# Fitting an antibody to a helical surface on a DNA glycosylase

The surface this antibody Fv covers is a mostly helical patch reaching the C-terminus of its target, pyrimidine dimer DNA glycosylase/endonuclease V from Methanonatronarchaeaceae. Leucine and isoleucine side chains lie there among charged ones.

Target sequence: MRMWMVDPELMCMQHILGEHREIHALVGSIKRTKPSYEGCERHRNNLVGLARDGFIELKSLKKRHEELAKYFKNHSSPIEEVPSLEFLPKEVKIAKVDRGKAIQDLVDRPESCRPEGGCRDKILE

Starting design: VH: QVQLQESGPGLVKPSETLSLTCAVSGYEELEKLSLGWIRQPPGKGLEWIGSIILAVWINYNPSLKSRVTISVDTSKNQFSLKLSSVTAADTAVYYCAGREIRKKKSKNWGQGTLVTVSS VL: QSVLTQPPSVSAAPGQKVTISCSGSSSNIGNRNVSWYQQLPGTAPKLLIYDNNKRPSGIPDRFSGSKSGTSATLGITGLQTGDEADYYCGTTSRKFKPVFGGGTKLEIK

Modelled complex:
């Protein structure tokens, strides 16, 4: 799971759709950090790993979802509320996406785009 | 319109570090720009040195990569060039250039500054 | 040696037409858009053409650009003495590094 936090104008539609799905998955993962959820420690540990890798920015989930949703015809799946982050370490709560790494990964992996290189071409041209 | 102005010493001794700063104005945020350094030896053509894109992504000319550092100071709306271990071959007019991302028609150049490498 | 090849000079009389070629490869011009820059004596380069054939605001339509295969061409009609300058083509390589032609000096009779 990862957020790109790159301007959607610089991303191909496949990455826009992919990040939108990942944001919904992250909302679900945050809900499973509650102590009442069996396996909550695994979800907490996974989010710590993603935060340390610079892949997530949980404070921006709703705003980022709204930015991506502008690219969808007839979109109707809003994020009404972001789940509480209270069971997560401070480092996860304040984590930001490493945008330099995100740009580098989009540029270096043209085969992950549709059309191939779509993000790379938008970023570098 | 993005406006750019180079500044720094016009004379640098061999083996020392060339250090230049480009002040960017007429635009609010370096985080929305593609910015770069280009040089031109006297009577010769243009050579790209390196770029910084969206204030976070840096790309260098491979022939210079071991000696070059580009950095940004968003609080001062400036970006900088350092070129280490200079020789007479590094004598050139140094330009900074910039544009809004995905808006190639907005590309603009500074006036350039001559840097001479001499004892 | 420049990655993009341009003739070192061209010349023509006022009022005439000139073309300036820029030859590259499939790793640059063949798959990337071309820009052209005008450098008047003693000045910084100025963007003249972008995206192969588009002019920024303020560039007169007697300047034109085209691209075919791995080559690009700058056309200038109605030549004026003020057009005497060096002209550079530029594009990116497949590794997204800016590359320039060696430049063409335009001499007006």
């Amino acid at each position: 799971m990862r957020m790109w936090m790159v301007d959607p104008e610089l991303m191909c539609m496949q990455h826009i759709l992919g990040e939108h799905r990942e944001i919904h998955a992250l909302v679900g993962s945050i809900k499973r950090t509650k102590p009442s959820y069996e396996g909550c420690e695994r979800h907490r540990n996974n989010l710590v790993g993603l935060a340390r890798d610079g892949f997530i920015e949980l404070k921006s989930l709703k705003k980022r979802h709204e930015e991506l949703a502008k690219y969808f015809k007839n979109h109707s799946s809003p994020i009404e509320e972001v789940p509480s982050l209270e069971f997560l370490p401070k480092e996860v709560k304040i984590a930001k996406v490493d945008r330099g790494k995100a740009i580098q990964d989009l540029v270096d992996r043209p085969e992950s785009c549709r059309p191939e290189g779509g993000c790379r071409d938008k970023i570098l041209e | 319109q993005v406006q750019l102005q180079e500044s720094g010493p016009g004379l640098v001794k061999p083996s020392e570090t060339l250090s230049l700063t480009c002040a960017v104005s007429g635009y609010e945020e370096l985080e929305k720009l593609s910015l770069g350094w280009i040089r031109q030896p006297p009577g010769k053509g243009l050579e790209w040195i390196g770029s910084i894109i969206l204030a976070v992504w840096i790309n260098y000319n491979p022939s210079l990569k071991s000696r070059v550092t580009i950095s940004v100071d968003t609080s001062k709306n400036q970006f900088s060039l350092k070129l280490s271990s200079v020789t007479a071959a590094d004598t050139a007019v140094y330009y900074c250039a910039g544009r809004e991302i995905r808006k190639k028609k907005s590309k603009n150049w500074g006036q350039g500054t001559l840097v001479t490498v001499s004892s | 040696q420049s990655v993009l090849t341009q003739p070192p000079s061209v010349s023509a009389a006022p009022g005439q037409k000139v073309t300036i070629s820029c030859s590259g490869s499939s790793s640059n011009i063949g798959n990337r858009n071309v820009s052209w820059y005008q450098q008047l004596p003693g000045t910084a380069p100025k963007l003249l053409i972008y995206d192969n054939n588009k002019r920024p605001s303020g560039i007169p339509d007697r300047f034109s650009g085209s691209k075919s295969g791995t080559s690009a061409t700058l056309g200038i009609t109605g030549l004026q003495t003020g057009d005497e300058a060096d002209y550079y083509c530029g594009t990116t390589s497949r590794k997204f590094k800016p590359v320039f032609g060696g430049g063409t000096k335009l001499e007006i009779k």

All structures and binding outcomes here are computed predictions, not laboratory measurements. Binder residues are marked HC (heavy chain) or LC (light chain), and unmarked residues belong to the target. Numbering is sequential along each chain.

## Variant 1

Q: HC Trp57 touches Ile103 and Leu124 and hydrogen-bonds to Gln104. HC Arg99 bonds to Glu125's backbone, LC Asn33 grazes Glu125, and LC Phe96 meets Arg120 and Leu124. What do HC W57F and R99K with LC N33Y and F96N do?

A: They are predicted to impair binding severely. No reliable placement emerges, leaving the responsible edit unknown.

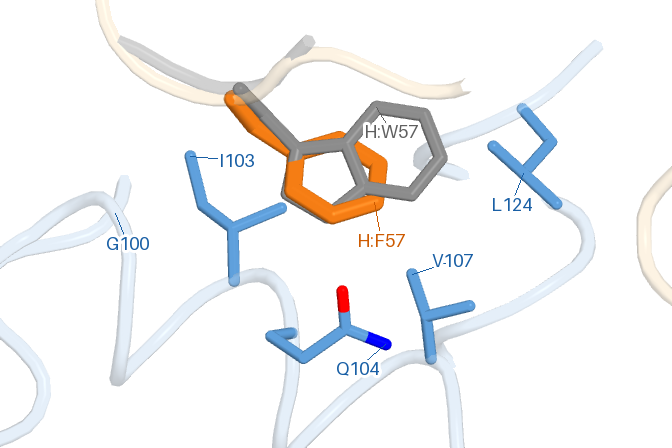
HC W57F near Ile103, Gln104 and Leu124, with the old side chain gray, the new one orange and target residues blue. Dashes in these pictures mark polar contacts in a single prediction; only those that persist from model to model count as bonds in the text.

## Variant 2

Q: HC Val56, in CDR-H2, lies against target Arg99 and Gly100. How does HC V56N fare?

A: Predicted affinity is higher, and this becomes the parent. HC Asn56 still touches target Arg99, HC Trp57 reaches Gly100, and HC Lys104 gains a salt bridge to Glu125. HC Arg99 moves its bond to Leu124's backbone, while LC Phe96 leaves Arg120. The benefit may come from this wider resettling.

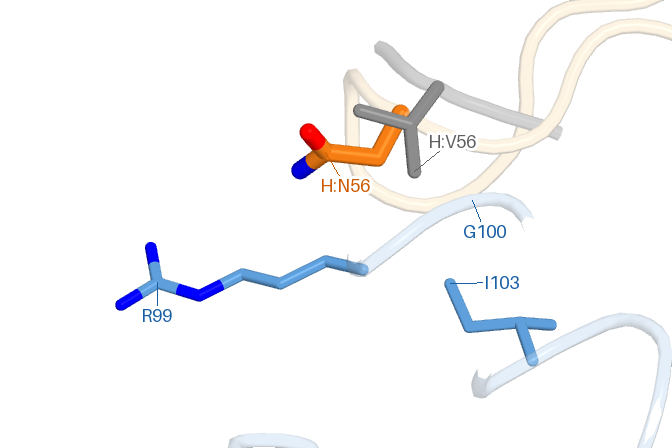
HC V56N beside target Arg99, Gly100 and Ile103.

## Variant 3

Q: HC Trp57 lies along the helix from Gly100 to Val107. It shares Leu124 with HC Arg99 and LC Phe96, while HC Lys104 pairs with Glu125. What follows from HC W57L, R99Y and K104D plus LC F96W?

A: The variant scores far below the parent, and its position is uncertain. Aspartate could repel Glu125, but that edit is not isolated.

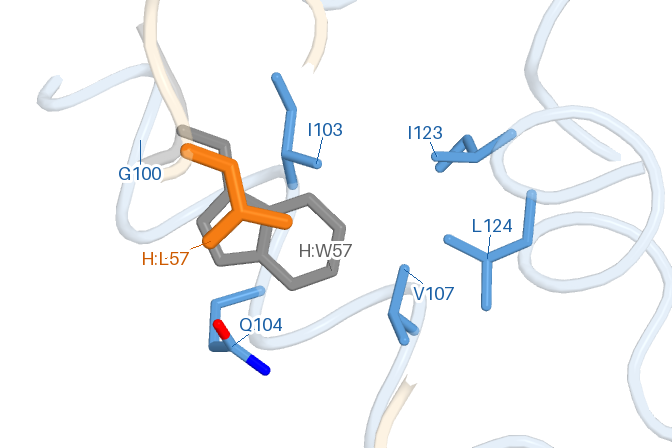
HC W57L among Ile103, Gln104, Val107 and Leu124.

## Variant 4

Q: HC Asn56 touches target Arg99. In CDR-H3, HC Arg99 bonds to Leu124's backbone, and HC Arg102 rests against Leu10 and the like-charged Lys122. What about HC N56D, R99Y and R102N?

A: The set is predicted to destabilize the complex greatly. Without a dependable structure, contacts cannot explain why.

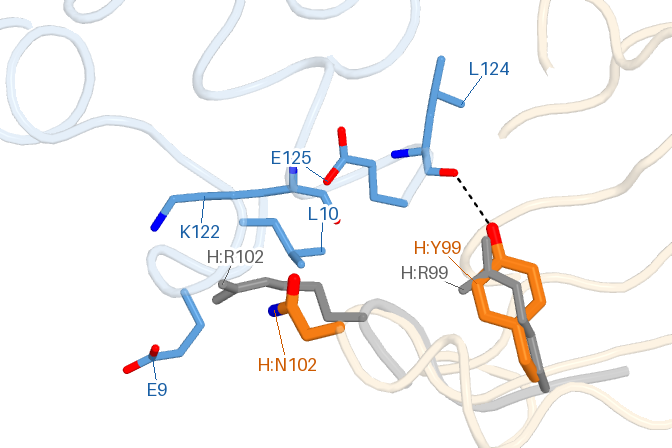
HC R102N and R99Y near Leu10, Lys122, Leu124 and Glu125.

## Variant 5

Q: HC Trp57 hydrogen-bonds to Gln104 and, like LC Phe96, covers Leu124. What happens with the aromatic swaps HC W57F and LC F96Y?

A: Predicted affinity is much lower, with no clear binding position. Phenylalanine lacks tryptophan's reach and ring NH, which may matter, though either edit could contribute.

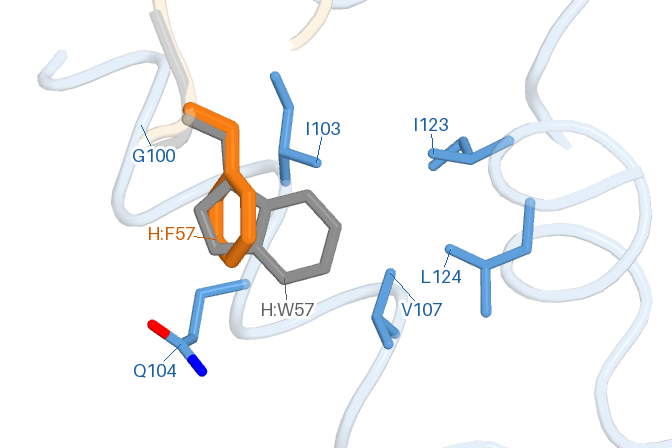
HC W57F, overlaid on the parent's pose, near Ile103, Gln104 and Leu124.

## Variant 6

Q: HC Lys32, in CDR-H1, brushes Asp7, while HC Trp57 and LC Phe96 share the nonpolar surface at Leu124. How do HC K32R and W57K with LC F96Y perform?

A: They are predicted to impair binding sharply, and the binder cannot be placed reliably. A charged lysine plausibly suits Ile103, Val107 and Leu124 poorly.

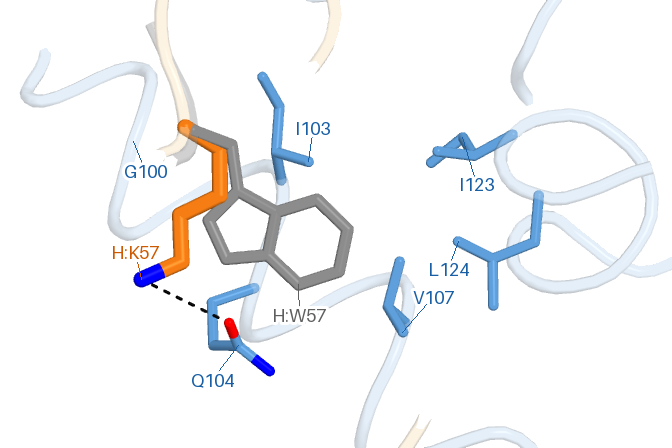
HC W57K beside Ile103, Val107 and Leu124.

## Variant 7

Q: HC Lys32 only skims Asp7, and HC Ile101, in CDR-H3, leans on Leu10. What comes of HC K32R and I101V?

A: The pair is predicted to improve binding and is carried forward. HC Arg32 forms a salt bridge with Asp7, HC Val101 keeps Leu10, and LC Phe96 regains Arg120. The charges of HC Arg102 and Lys122 also separate. Better electrostatics is a likely reason, though neither edit is tested alone.

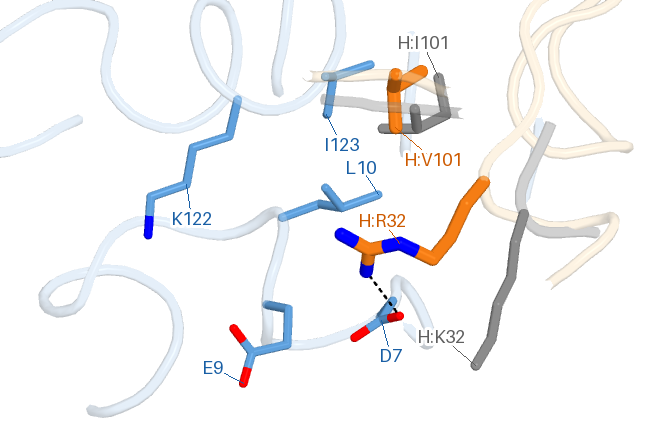
HC I101V and K32R near Asp7, Leu10 and Lys122.

## Variant 8

Q: HC Arg32 pairs with Asp7, and HC Leu54 nestles among Leu10, Ile103 and Ile123. HC Arg99 and HC Lys104 hold the target's C-terminal end. What is the effect of HC R32V, L54G, R99Y and K104R?

A: This variant scores far below the parent and yields no trustworthy arrangement. Losing a nonpolar side chain and polar links together probably removes too much.

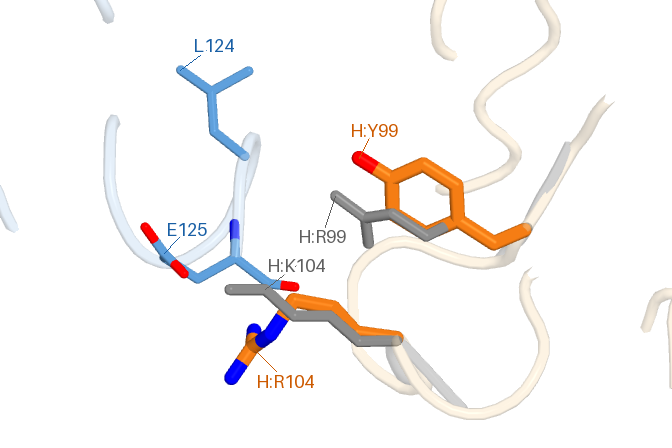
HC R99Y and K104R, overlaid on the parent's pose, by Leu124 and Glu125.

## Variant 9

Q: HC Asn56 contacts target Arg99, and HC Lys103 just reaches Glu125. Where do HC N56V and K103R lead?

A: Predicted affinity is far lower. HC Val56 meets Gly100 instead, and HC Arg103 finds no lasting partner. LC Arg32 gains a salt bridge to Glu125, apparently too little to compensate.

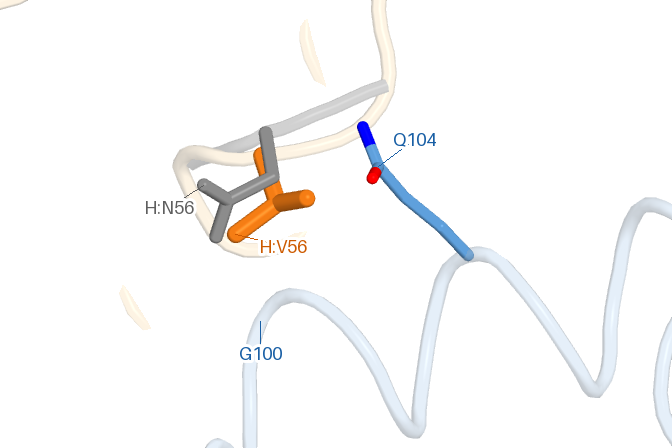
HC N56V near Gly100 and Gln104, with the parent overlaid on the new pose.

## Variant 10

Q: HC Leu54 and HC Val101 both touch Leu10. HC Arg99 and HC Arg102 hydrogen-bond to the target's terminal backbone, the latter also touching Lys122. What do HC L54V, R99M, V101Y and R102D change?

A: They are predicted to destabilize the complex badly, leaving its geometry unresolved. Methionine cannot donate arginine's hydrogen bonds and tyrosine may crowd Leu10, but both explanations are tentative.

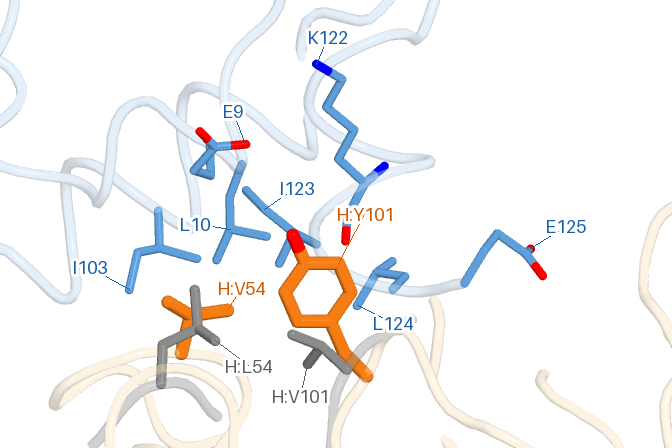
HC V101Y and L54V, overlaid on the parent's pose, near Leu10, Ile103 and Ile123.

## Variant 11

Q: HC Asn56 sits against target Arg99. What does HC N56V do alone?

A: It is predicted to impair binding strongly. The valine touches Gly100 and Ile103, while HC Trp57 loses Ile103 and its Gln104 hydrogen bond. HC Arg99 also releases Leu124. In this parent, valine seems to unseat the neighbouring tryptophan.

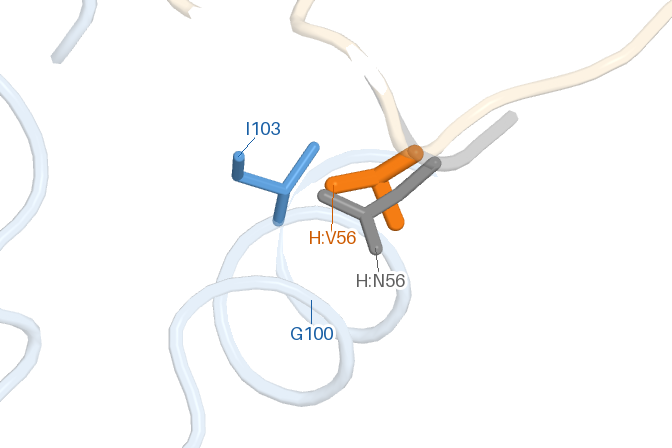
HC N56V by Gly100 and Ile103, with the parent overlaid on the new pose.

## Variant 12

Q: HC Asn56 and HC Trp57 line the target helix from Arg99 to Val107. In CDR-L3, LC Thr92 has no regular partner, and LC Phe96 touches Val107, Arg120 and Leu124. How do HC N56V and W57L fare with LC T92I and F96Y?

A: The variant scores above the parent and replaces it. HC Val56 meets Gly100, HC Leu57 touches Ile103 and Gln104, and LC Ile92 grazes Leu124. LC Tyr96 contacts Arg120, Leu124 and Glu125 and hydrogen-bonds to Asp121. HC Ile53 gains Leu124 and LC Arg32 pairs with Glu125, although HC Arg99 loses its Leu124 bond.

All these edits except LC T92I appear in earlier losing variants, so context matters. Perhaps the smaller leucine accommodates valine and lets tyrosine's hydroxyl reach Asp121.

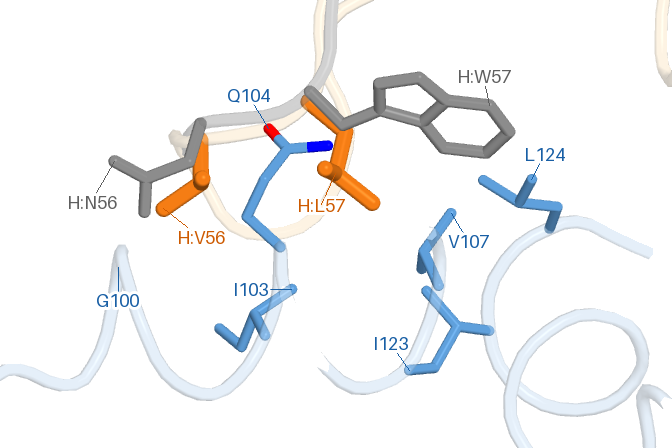
HC W57L and N56V near Gly100, Ile103 and Gln104, with the old parent overlaid on the new pose.

## Variant 13

Q: HC Ile53 rests on Leu124, while HC Lys103 and LC Ser93 lack consistent target contacts. What results from HC I53V and K103R with LC S93D?

A: The edits are predicted to stabilize the complex and are all kept. HC Val53 retains Leu124, HC Arg103 forms a salt bridge with Glu9, and LC Asp93 stays unengaged. HC Leu57 adds Val107, and LC Ile92 adds Glu125. The Glu9 pairing, absent in variant 9, may contribute alongside the closer packing.

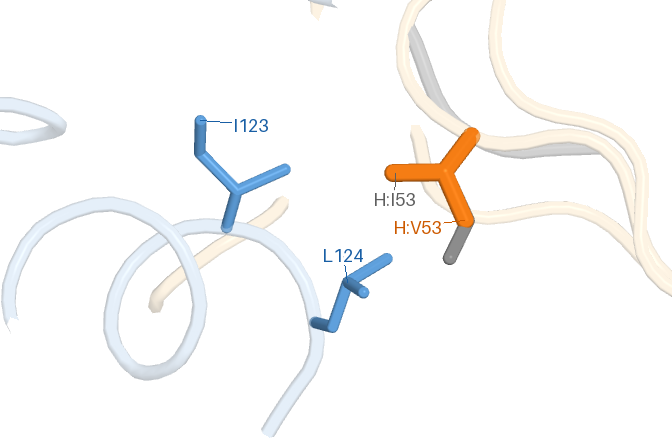
HC I53V beside Ile123 and Leu124.

## Variant 14

Q: HC Val53 touches Leu124, HC Val101 touches Leu10 and Ile123, and LC Tyr96 bonds to Asp121 amid Arg120, Leu124 and Glu125. What about HC V53T and V101A with LC Y96M?

A: Predicted affinity is much lower. HC Thr53 merely brushes Ile103 and Ile123, HC Ala101 loses Ile123, and LC Met96 meets Val107 and Leu124 without the Asp121 bond. Target Arg99 loses its bonds to the backbones of HC Glu31 and HC Leu54. These losses probably outweigh the gains, including a restored pairing of HC Arg32 with Asp7.

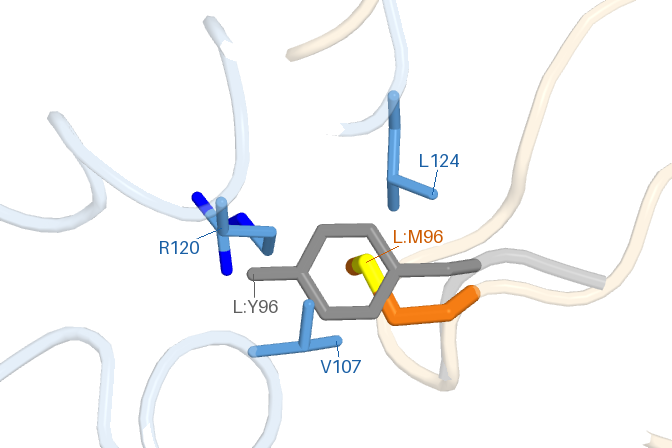
LC Y96M near Val107, Arg120 and Leu124, with the parent overlaid on the new pose.

## Variant 15

Q: HC Val53 contacts Leu124, and HC Leu57 spans Ile103, Gln104 and Val107. How do HC V53Y and L57F compare?

A: They score far below the parent. Both rings touch Leu124, and HC Phe57 keeps Gln104 and Val107 but cedes Ile103 to HC Val56. Crowding is possible, though the contacts hardly explain so large a drop.

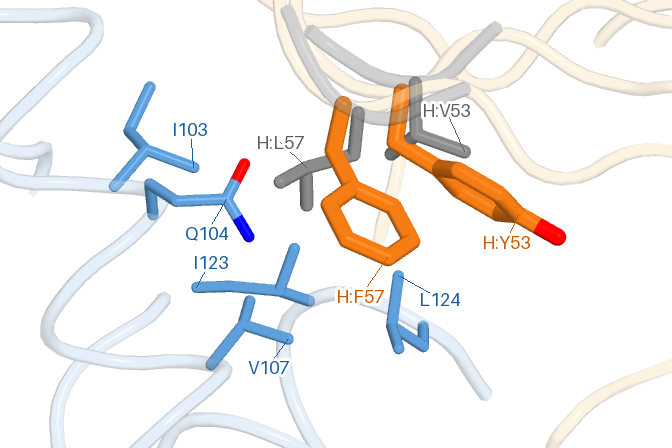
HC L57F and V53Y near Ile103, Val107 and Leu124.

## What this target wants

Variant 13 is the best design, with predicted affinity far higher than at the start. It carries HC K32R, I53V, W57L, I101V and K103R, plus LC T92I, S93D and F96Y.

Final design: VH: QVQLQESGPGLVKPSETLSLTCAVSGYEELERLSLGWIRQPPGKGLEWIGSIVLAVLINYNPSLKSRVTISVDTSKNQFSLKLSSVTAADTAVYYCAGREVRRKKSKNWGQGTLVTVSS VL: QSVLTQPPSVSAAPGQKVTISCSGSSSNIGNRNVSWYQQLPGTAPKLLIYDNNKRPSGIPDRFSGSKSGTSATLGITGLQTGDEADYYCGTIDRKYKPVFGGGTKLEIK

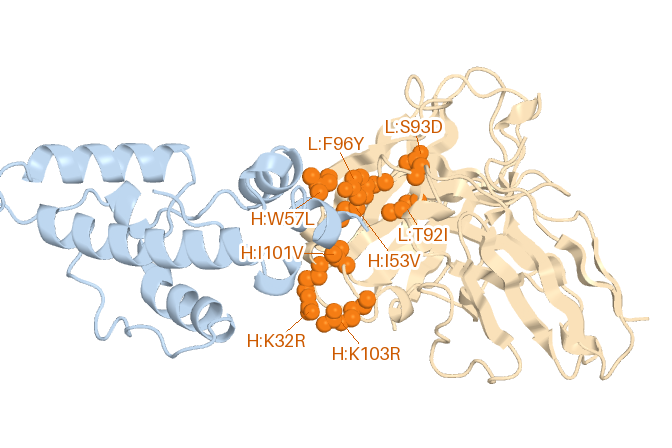
The final complex, with the target pale blue, the binder pale orange and side chains changed from the start as orange spheres.

The predictions favor an aliphatic centre: HC Val53, Leu54, Leu57 and Val101 covering the target's Leu10, Ile103, Val107, Ile123 and Leu124. HC position 56 depends on its surroundings, favoring asparagine beside HC Trp57 but accepting valine in the combination containing HC Leu57 and LC Tyr96.

Around that centre, they favor matched polar partners. HC Arg103 pairs with Glu9, LC Arg32 with Glu125, and LC Tyr96 supplies both a ring for packing and a hydrogen bond to Asp121. HC Arg99 holds Glu125's backbone, while the backbones of HC Glu31 and HC Leu54 engage target Arg99.

They disfavor adding rings at HC positions 53 and 57 together, or thinning the nonpolar centre while removing LC Tyr96. Every variant replacing HC Leu54, HC Arg99 or HC Arg102 also scores far below its parent, though always with other edits present, so keeping those residues is the cautious choice.